User: What is the target?

Model: It is an archaeal protein annotated as part of a plasmid stabilization system, possibly a single domain of it.

User: Here are the sequences.

Target: MFSVLIHPDVAKFLDKLSEEDRRRCVEALRRLKEDPFTPHPGADIKKLKGRDKTMYRLRVGDFRFEYFVEGNTVYVVEAFRRGRGYR

Starting nanobody: QVQLQESGGGLVQAGGSLRLSCAASEHLDSFYAIGWFRQAPGKEREFVAAISLIFDKTYYADSVKGRFTISRDNAKRTQYLQMSSLKPEDTAVYYCAATRRVTGLRKVEAYRYWGQGTQVTVSS

Structure prediction before any mutation:
Amino acid sequence: MFSVLIHPDVAKFLDKLSEEDRRRCVEALRRLKEDPFTPHPGADIKKLKGRDKTMYRLRVGDFRFEYFVEGNTVYVVEAFRRGRGYR
Amino acid sequence: QVQLQESGGGLVQAGGSLRLSCAASEHLDSFYAIGWFRQAPGKEREFVAAISLIFDKTYYADSVKGRFTISRDNAKRTQYLQMSSLKPEDTAVYYCAATRRVTGLRKVEAYRYWGQGTQVTVSS
Repeated sequence: MFSVLIHPDVAKFLDKLSEEDRRRCVEALRRLKEDPFTPHPGADIKKLKGRDKTMYRLRVGDFRFEYFVEGNTVYVVEAFRRGRGYR
Repeated sequence: QVQLQESGGGLVQAGGSLRLSCAASEHLDSFYAIGWFRQAPGKEREFVAAISLIFDKTYYADSVKGRFTISRDNAKRTQYLQMSSLKPEDTAVYYCAATRRVTGLRKVEAYRYWGQGTQVTVSS
């Protein structure tokens, strides 16, 4: 099982969401403790290319969380919202 | 609605130990954090300890580090505060708390659900 650590800015981002959106994002982030590499229903994971460090993006509806894994720890370092219509 | 009930307070001599319990009316995983605060007469309620249930990380006030341990038992819907090496300065009403906030877990303002409090008195 992995530990999940989030940057303070990501924690603040989560607290600004509606209660329903926060719940969905928190549930998806909790699942990274079990497997940070494999997508699951309601939360897609994509490995990001062109980075000095291997990075991943968790997608939860309109929300994105970028993280990396070192040892047994997942470091969630950025969070942002995409618009309703993204390409 | 969410209810929290503390138990286990009482009178203890300095150097002694107590375990406080806090029973919740619903499963602990419905919260994002649980914690303990305390209030001595004439002082503001202060942070003691917390667990982030999202990230399984514990937090302690500097004044209790190494002496107090926060823990939980999900099957019993109960959190615990194991207090050891108690000092007269630990005398206070102890409150358990829970929240669906992610940040500010050391701050009273982050917690929405509170117990009634249990008195802990440490005699010299």

Where is the site?

Model: It spans target strand residues V4, L5 and I6, and helical residues A11, K12, L14, D15, E19, R22, R23, V26, R30 and K33. Every structure and binding outcome here is predicted, not measured. Numbering is sequential along each chain, without an antibody scheme. Each step swaps nanobody residues in the incumbent, the best design so far. The starting design has no reliable pose, so its contacts are unknown.

User: The first step swaps L to V at position 53 and F to Y at 55 in CDR2, plus R to M at 101 in CDR3. What happens?

Model: The combination is predicted to diminish binding. The pose stays uncertain, so contacts cannot explain why.

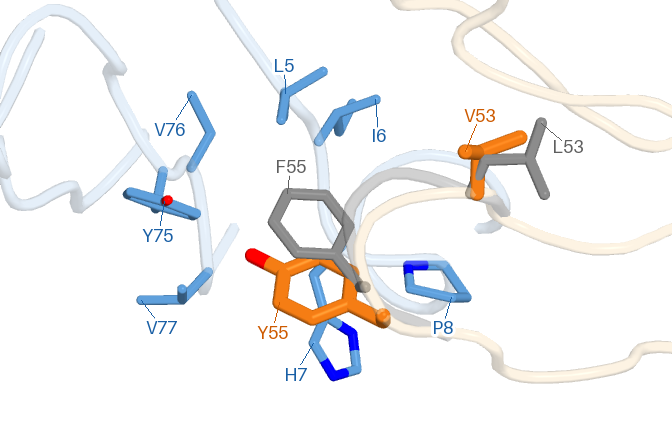
Swaps at 53 and 55 near target L5 and I6, with the old binder overlaid on the new pose, old side chains gray, new ones orange and target residues blue. Dashes in these pictures mark polar contacts in a single prediction; some don't hold up in repeat predictions, and the text doesn't count them.

User: And D to N at position 29, in CDR1, with L to R at 53?

Model: Predicted binding falls, again without a dependable pose to interpret.

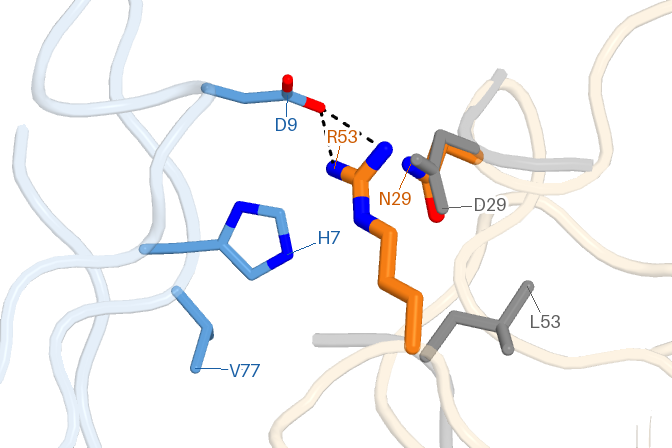
Swaps at 29 and 53, overlaid on the new pose, with target H7, D9 and V77.

User: What about L to T at position 53 alone?

Model: The modelled interface improves, making this the incumbent. A pose emerges in which T53 hydrogen-bonds to target R30 and makes a backbone hydrogen bond with target K33. A small hydroxyl-bearing side chain probably suits these polar neighbors better than leucine.

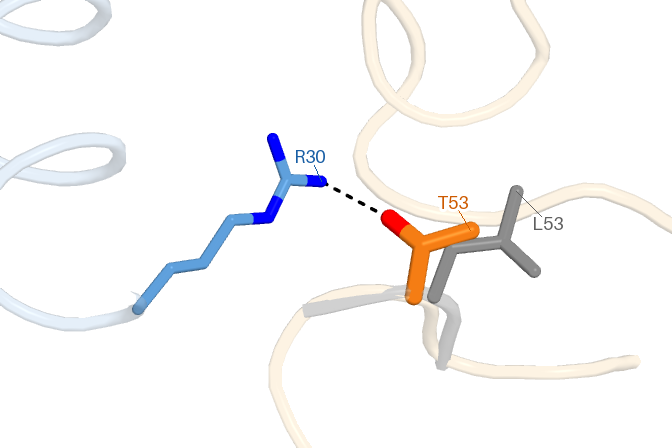
L to T at position 53, with target R30.

User: R100, in CDR3, has a backbone hydrogen bond with target R22. How does R to D at position 100 fare?

Model: It is predicted to destabilize the complex. Although nanobody I54 gains packing against target R30, the bond disappears and D100 sits near target E19, where like charges may repel.

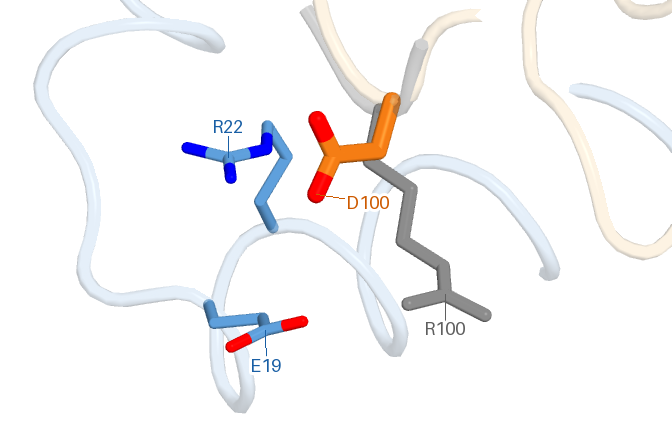
R to D at position 100, with target E19 and R22.

User: F31, in CDR1, makes a backbone hydrogen bond with target R30. What about F to N at position 31?

Model: The modelled interface deteriorates sharply, leaving no reliable pose. Asparagine could make the same backbone bond, so the ring perhaps supports the loop's shape.

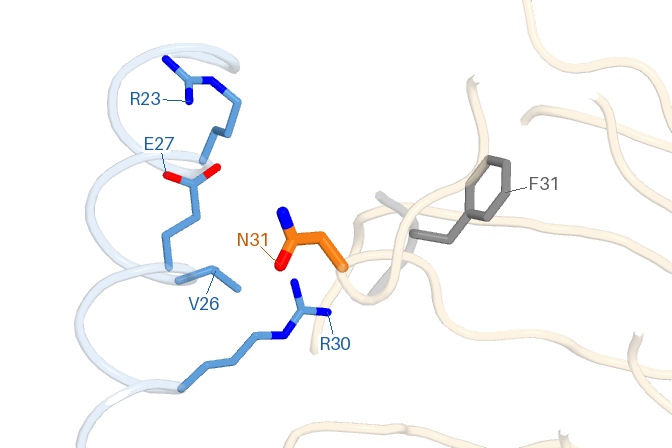
F to N at position 31, overlaid on the earlier pose, with target V26 and R30.

User: Y32 packs against target R22 and V26. What does Y to D at position 32 do?

Model: Predicted binding drops steeply, and the pose becomes uncertain. Aspartate could complement the arginine's charge, but probably cannot replace a ring's packing.

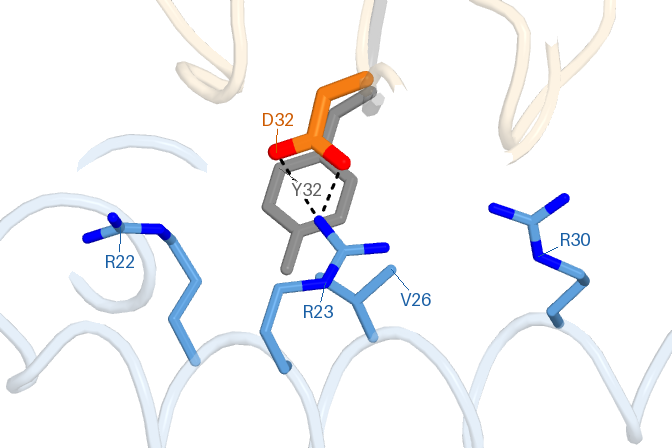
Y to D at position 32, with target R22 and V26.

User: Next come Y to F at position 32, T to L at 53 and T to S at 103. In CDR3, T103 packs against target A11, K12 and D15, hydrogen-bonding to D15 through backbone and side chain.

Model: Together they are predicted to destabilize the complex severely, with no trustworthy pose. Undoing the helpful threonine at 53 may suffice, so the other swaps cannot be judged.

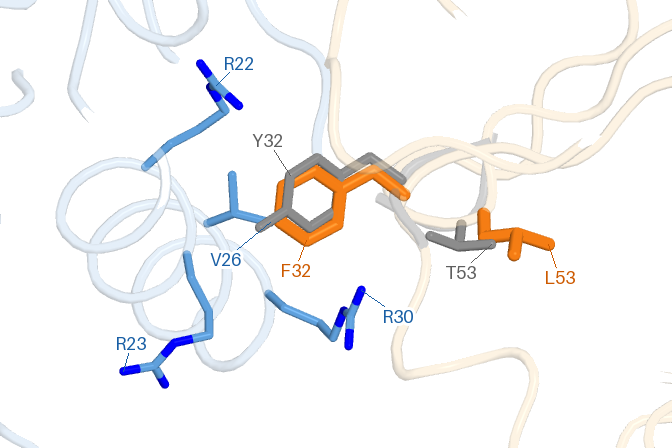
Swaps at 32 and 53, with target R22, V26 and R30.

User: D29 has a backbone hydrogen bond with target R30. I54 has one with target K33 and packs against target V26. What about D to L at position 29 with I to M at 54?

Model: The pair is predicted to diminish binding. Nanobody L29 keeps its bond, while M54 contacts target V26 and L29 but loses the bond to K33. That loss, or removing an acid near target R30, could be responsible.

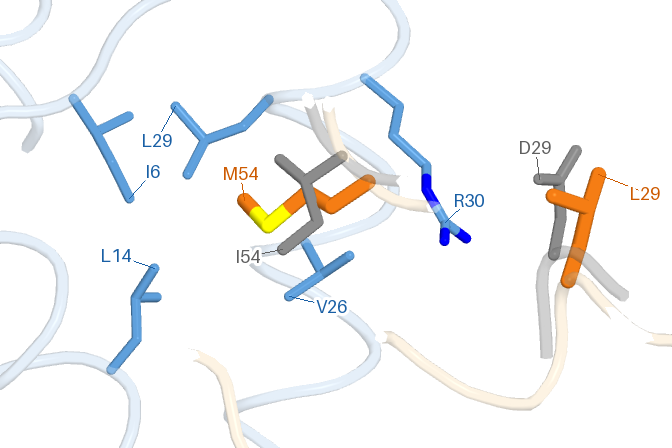
Swaps at 29 and 54, with target V26, L29 and R30.

User: What if T to L at position 103 replaces the hydroxyl bonded to target D15?

Model: The modelled interface deteriorates. L103 still touches target A11 and K12 and keeps the backbone bond to D15, but loses the side-chain bond and packing there. The hydroxyl probably matters more than added bulk.

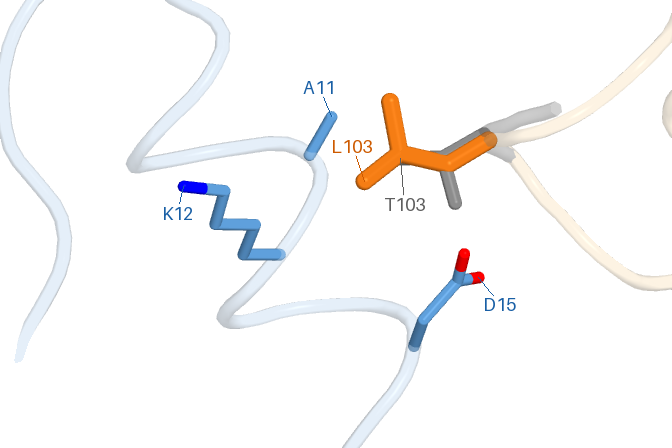
T to L at position 103, with target A11, K12 and D15.

User: D56, in CDR2, forms a salt bridge with target K33. How about D to S at position 56 with T to I at 103?

Model: A large fall in binding is predicted, and no pose is dependable. Both swaps remove a polar partner for the target, so either could contribute.

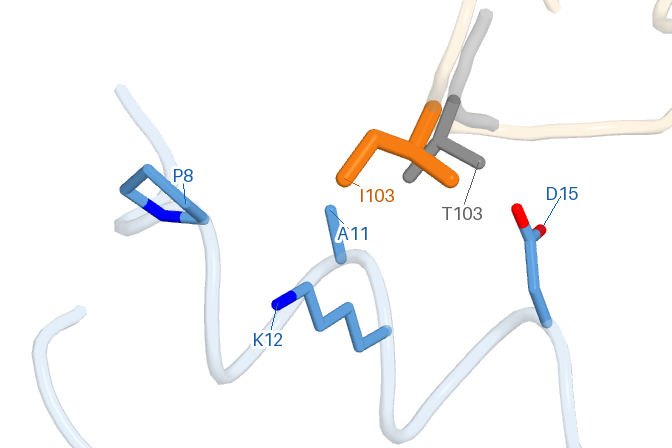
T to I at position 103, with target A11, K12 and D15.

User: Y to L at position 32 puts an aliphatic side chain against target R22 and V26. The result?

Model: The modelled interface deteriorates greatly, and the pose is unresolved. Hydrophobicity alone seems insufficient here; a flat ring may be needed.

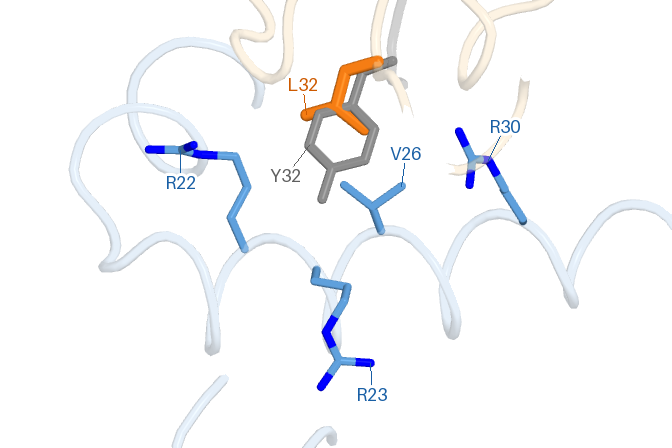
Y to L at position 32, with target R22 and V26.

User: And D to W at position 29, beside target R30?

Model: This is predicted to diminish binding drastically, with no credible pose. Tryptophan may be too bulky there, and it removes a complementary charge.

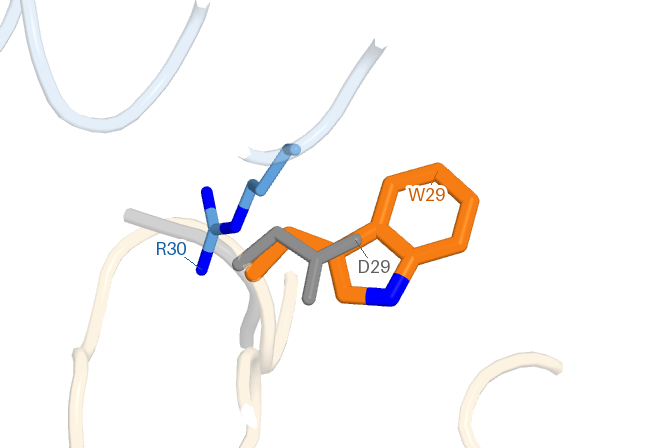
D to W at position 29, with target R30.

User: V102, in CDR3, packs against target A11, L14 and D15, with a backbone hydrogen bond to D15. What about V to I at position 102 with D to S at 29?

Model: Predicted binding is essentially unchanged, so the incumbent stays. Both positions keep their backbone bonds, and I102 also reaches target R22. Position 29 apparently can manage without its charge, at least in this pairing.

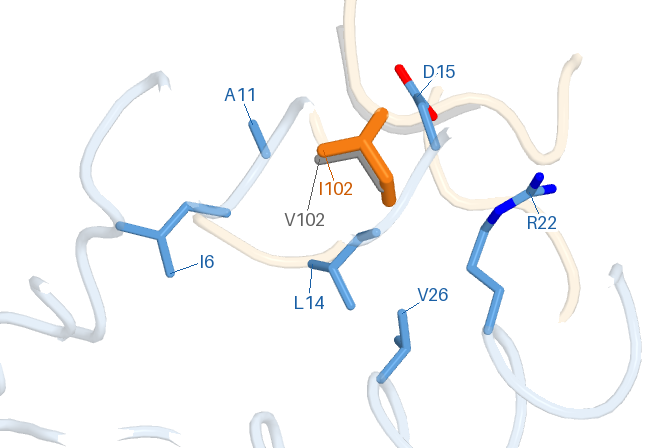
V to I at position 102, with target A11, L14, D15 and R22.

User: Suppose Y to L at position 32, D to F at 56 and R to A at 100 come together, changing the partners of target V26, K33 and R22.

Model: They are predicted to destabilize the complex greatly, and the pose is uncertain. Leucine at 32 does that alone, so little follows about the others.

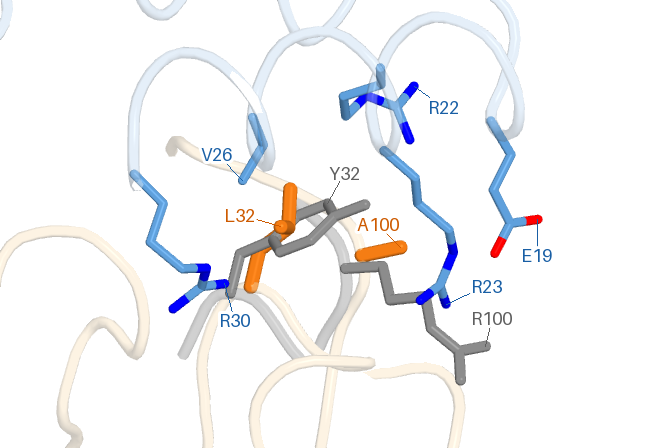
Swaps at 32 and 100, with target E19, R22 and V26.

User: F55 packs against target I6. What about F to G at position 55 with Y to H at 32?

Model: The modelled interface holds about level, and the incumbent remains. H32 preserves packing against target R22 and V26, supporting the ring idea, while G55 only grazes target V4. Nanobody I54 picks up target I6. At target R30, nanobody D29 gains a salt bridge and T53 a backbone bond, while F31 loses its own. These shifts may offset one another.

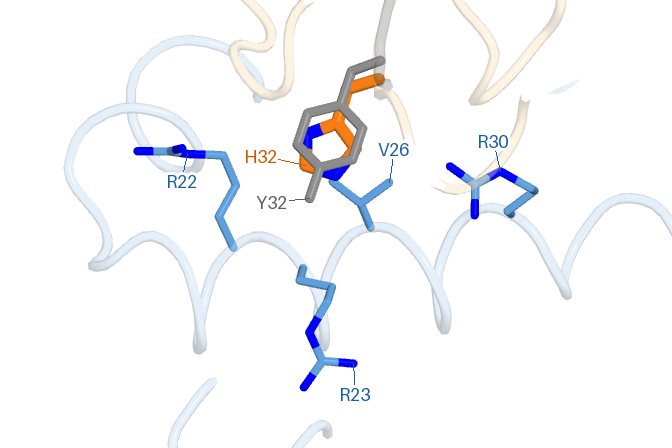
Y to H at position 32, with target R22 and V26.

User: T53 bonds to target R30 and K33, both basic. How does T to E at position 53 fare?

Model: It is predicted to diminish binding. E53 loses those bonds and only brushes target K33, though nanobody I54 gains packing on target R30. Fit seems to matter more than opposite charge.

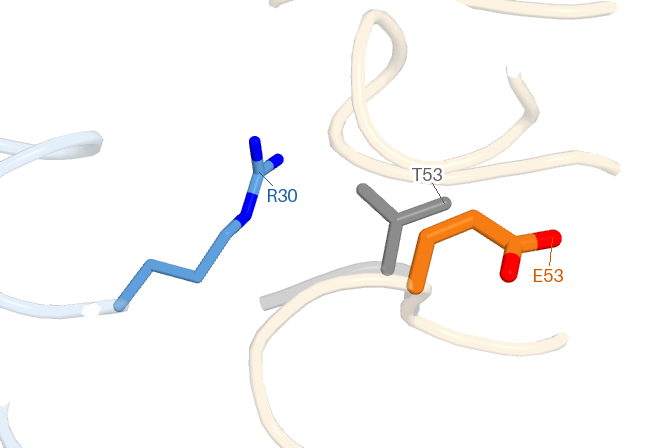
T to E at position 53, with target R30.

User: R101 lies near the like-charged target R22. What about R to L at position 101 with T to Y at 103, by target D15?

Model: The modelled interface deteriorates badly, without a reliable pose. Any relief of repulsion may be outweighed by crowding at 103, but the swaps are not separated.

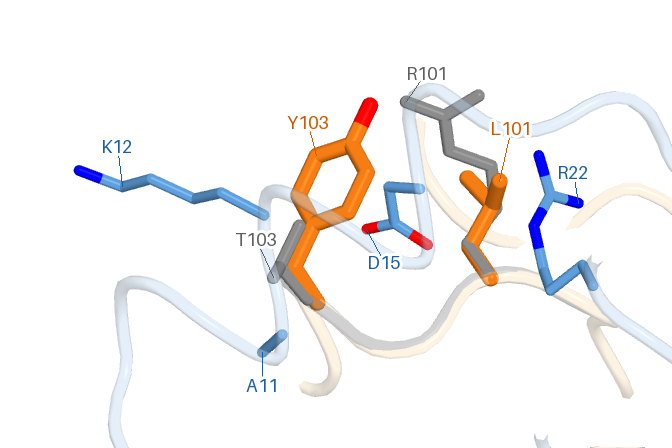
Swaps at 101 and 103, overlaid on the earlier pose, with target D15 and R22.

User: Consider F to M at position 55, T to S at 99 and R to D at 100. F55 touches target I6, R100 bonds to target R22, and T99, in CDR3, has no persistent contact.

Model: The trio is predicted to boost binding greatly and becomes the incumbent. M55 packs against both target L5 and I6, while S99 makes no lasting contact. D100 remains near target E19 but now keeps the backbone bond to R22. Since D100 alone is unfavorable, context matters. Flexible methionine may fit the strand better, or serine may adjust the loop, but neither is isolated.

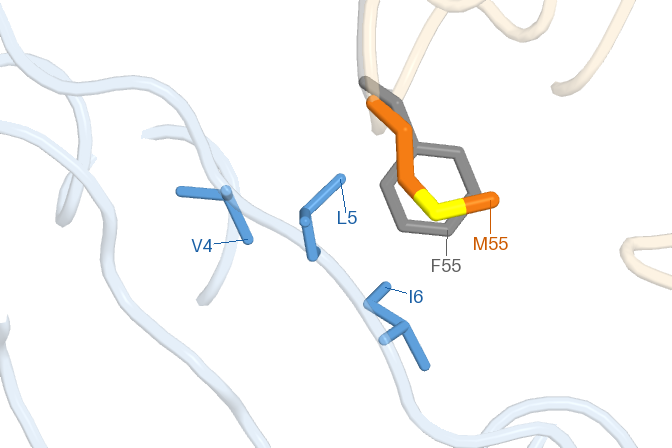
F to M at position 55, with target V4, L5 and I6.

User: Nanobody S30, in CDR1, has no persistent contact, and T103 touches target A11, K12 and D15. What about S to R at position 30 with T to S at 103?

Model: The pair is predicted to stabilize the complex and is carried forward. S103 packs only against target A11 but retains the hydrogen bonds to D15, and nanobody T53 gains a backbone bond with target R30. The new arginine finds no steady partner, so contacts only partly explain the gain.

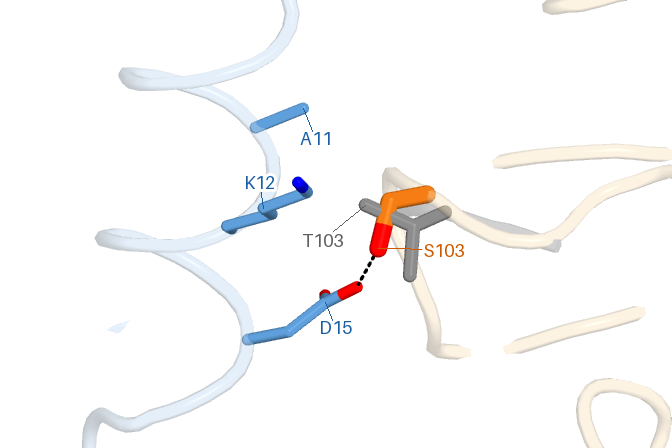
T to S at position 103, with target A11, K12 and D15.

User: Which design is best overall?

Model: That one, with a confidently modelled interface and far better predicted binding than the start. It carries nanobody R30, T53, M55, S99, D100 and S103.

Final nanobody: QVQLQESGGGLVQAGGSLRLSCAASEHLDRFYAIGWFRQAPGKEREFVAAISTIMDKTYYADSVKGRFTISRDNAKRTQYLQMSSLKPEDTAVYYCAASDRVSGLRKVEAYRYWGQGTQVTVSS

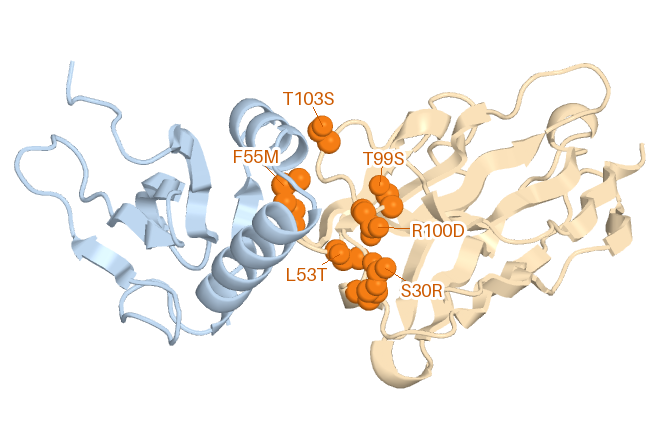
The final complex, with target pale blue, nanobody pale orange and changed side chains as orange spheres.

User: What does this target want from a binder?

Model: The predictions favor small hydroxyl-bearing side chains at nanobody position 53, facing target R30, and at 103, facing target D15. They also favor rings at 31 and 32, the latter covering target R22 and V26.

In the best model, hydrophobic nanobody residues supply packing: I54 on target I6 and V26, M55 on target L5 and I6, and V102 on target A11 and L14. Salt bridges join nanobody D29 to target R30, nanobody D56 to target K33, and nanobody R112 to target E19, though their individual worth is unsettled.

The predictions argue against larger side chains at 53 or 103, tryptophan at 29, losing the rings at 31 or 32, and aspartate at 100 without its companion swaps. An opposite charge near a target residue is no guarantee of better predicted binding.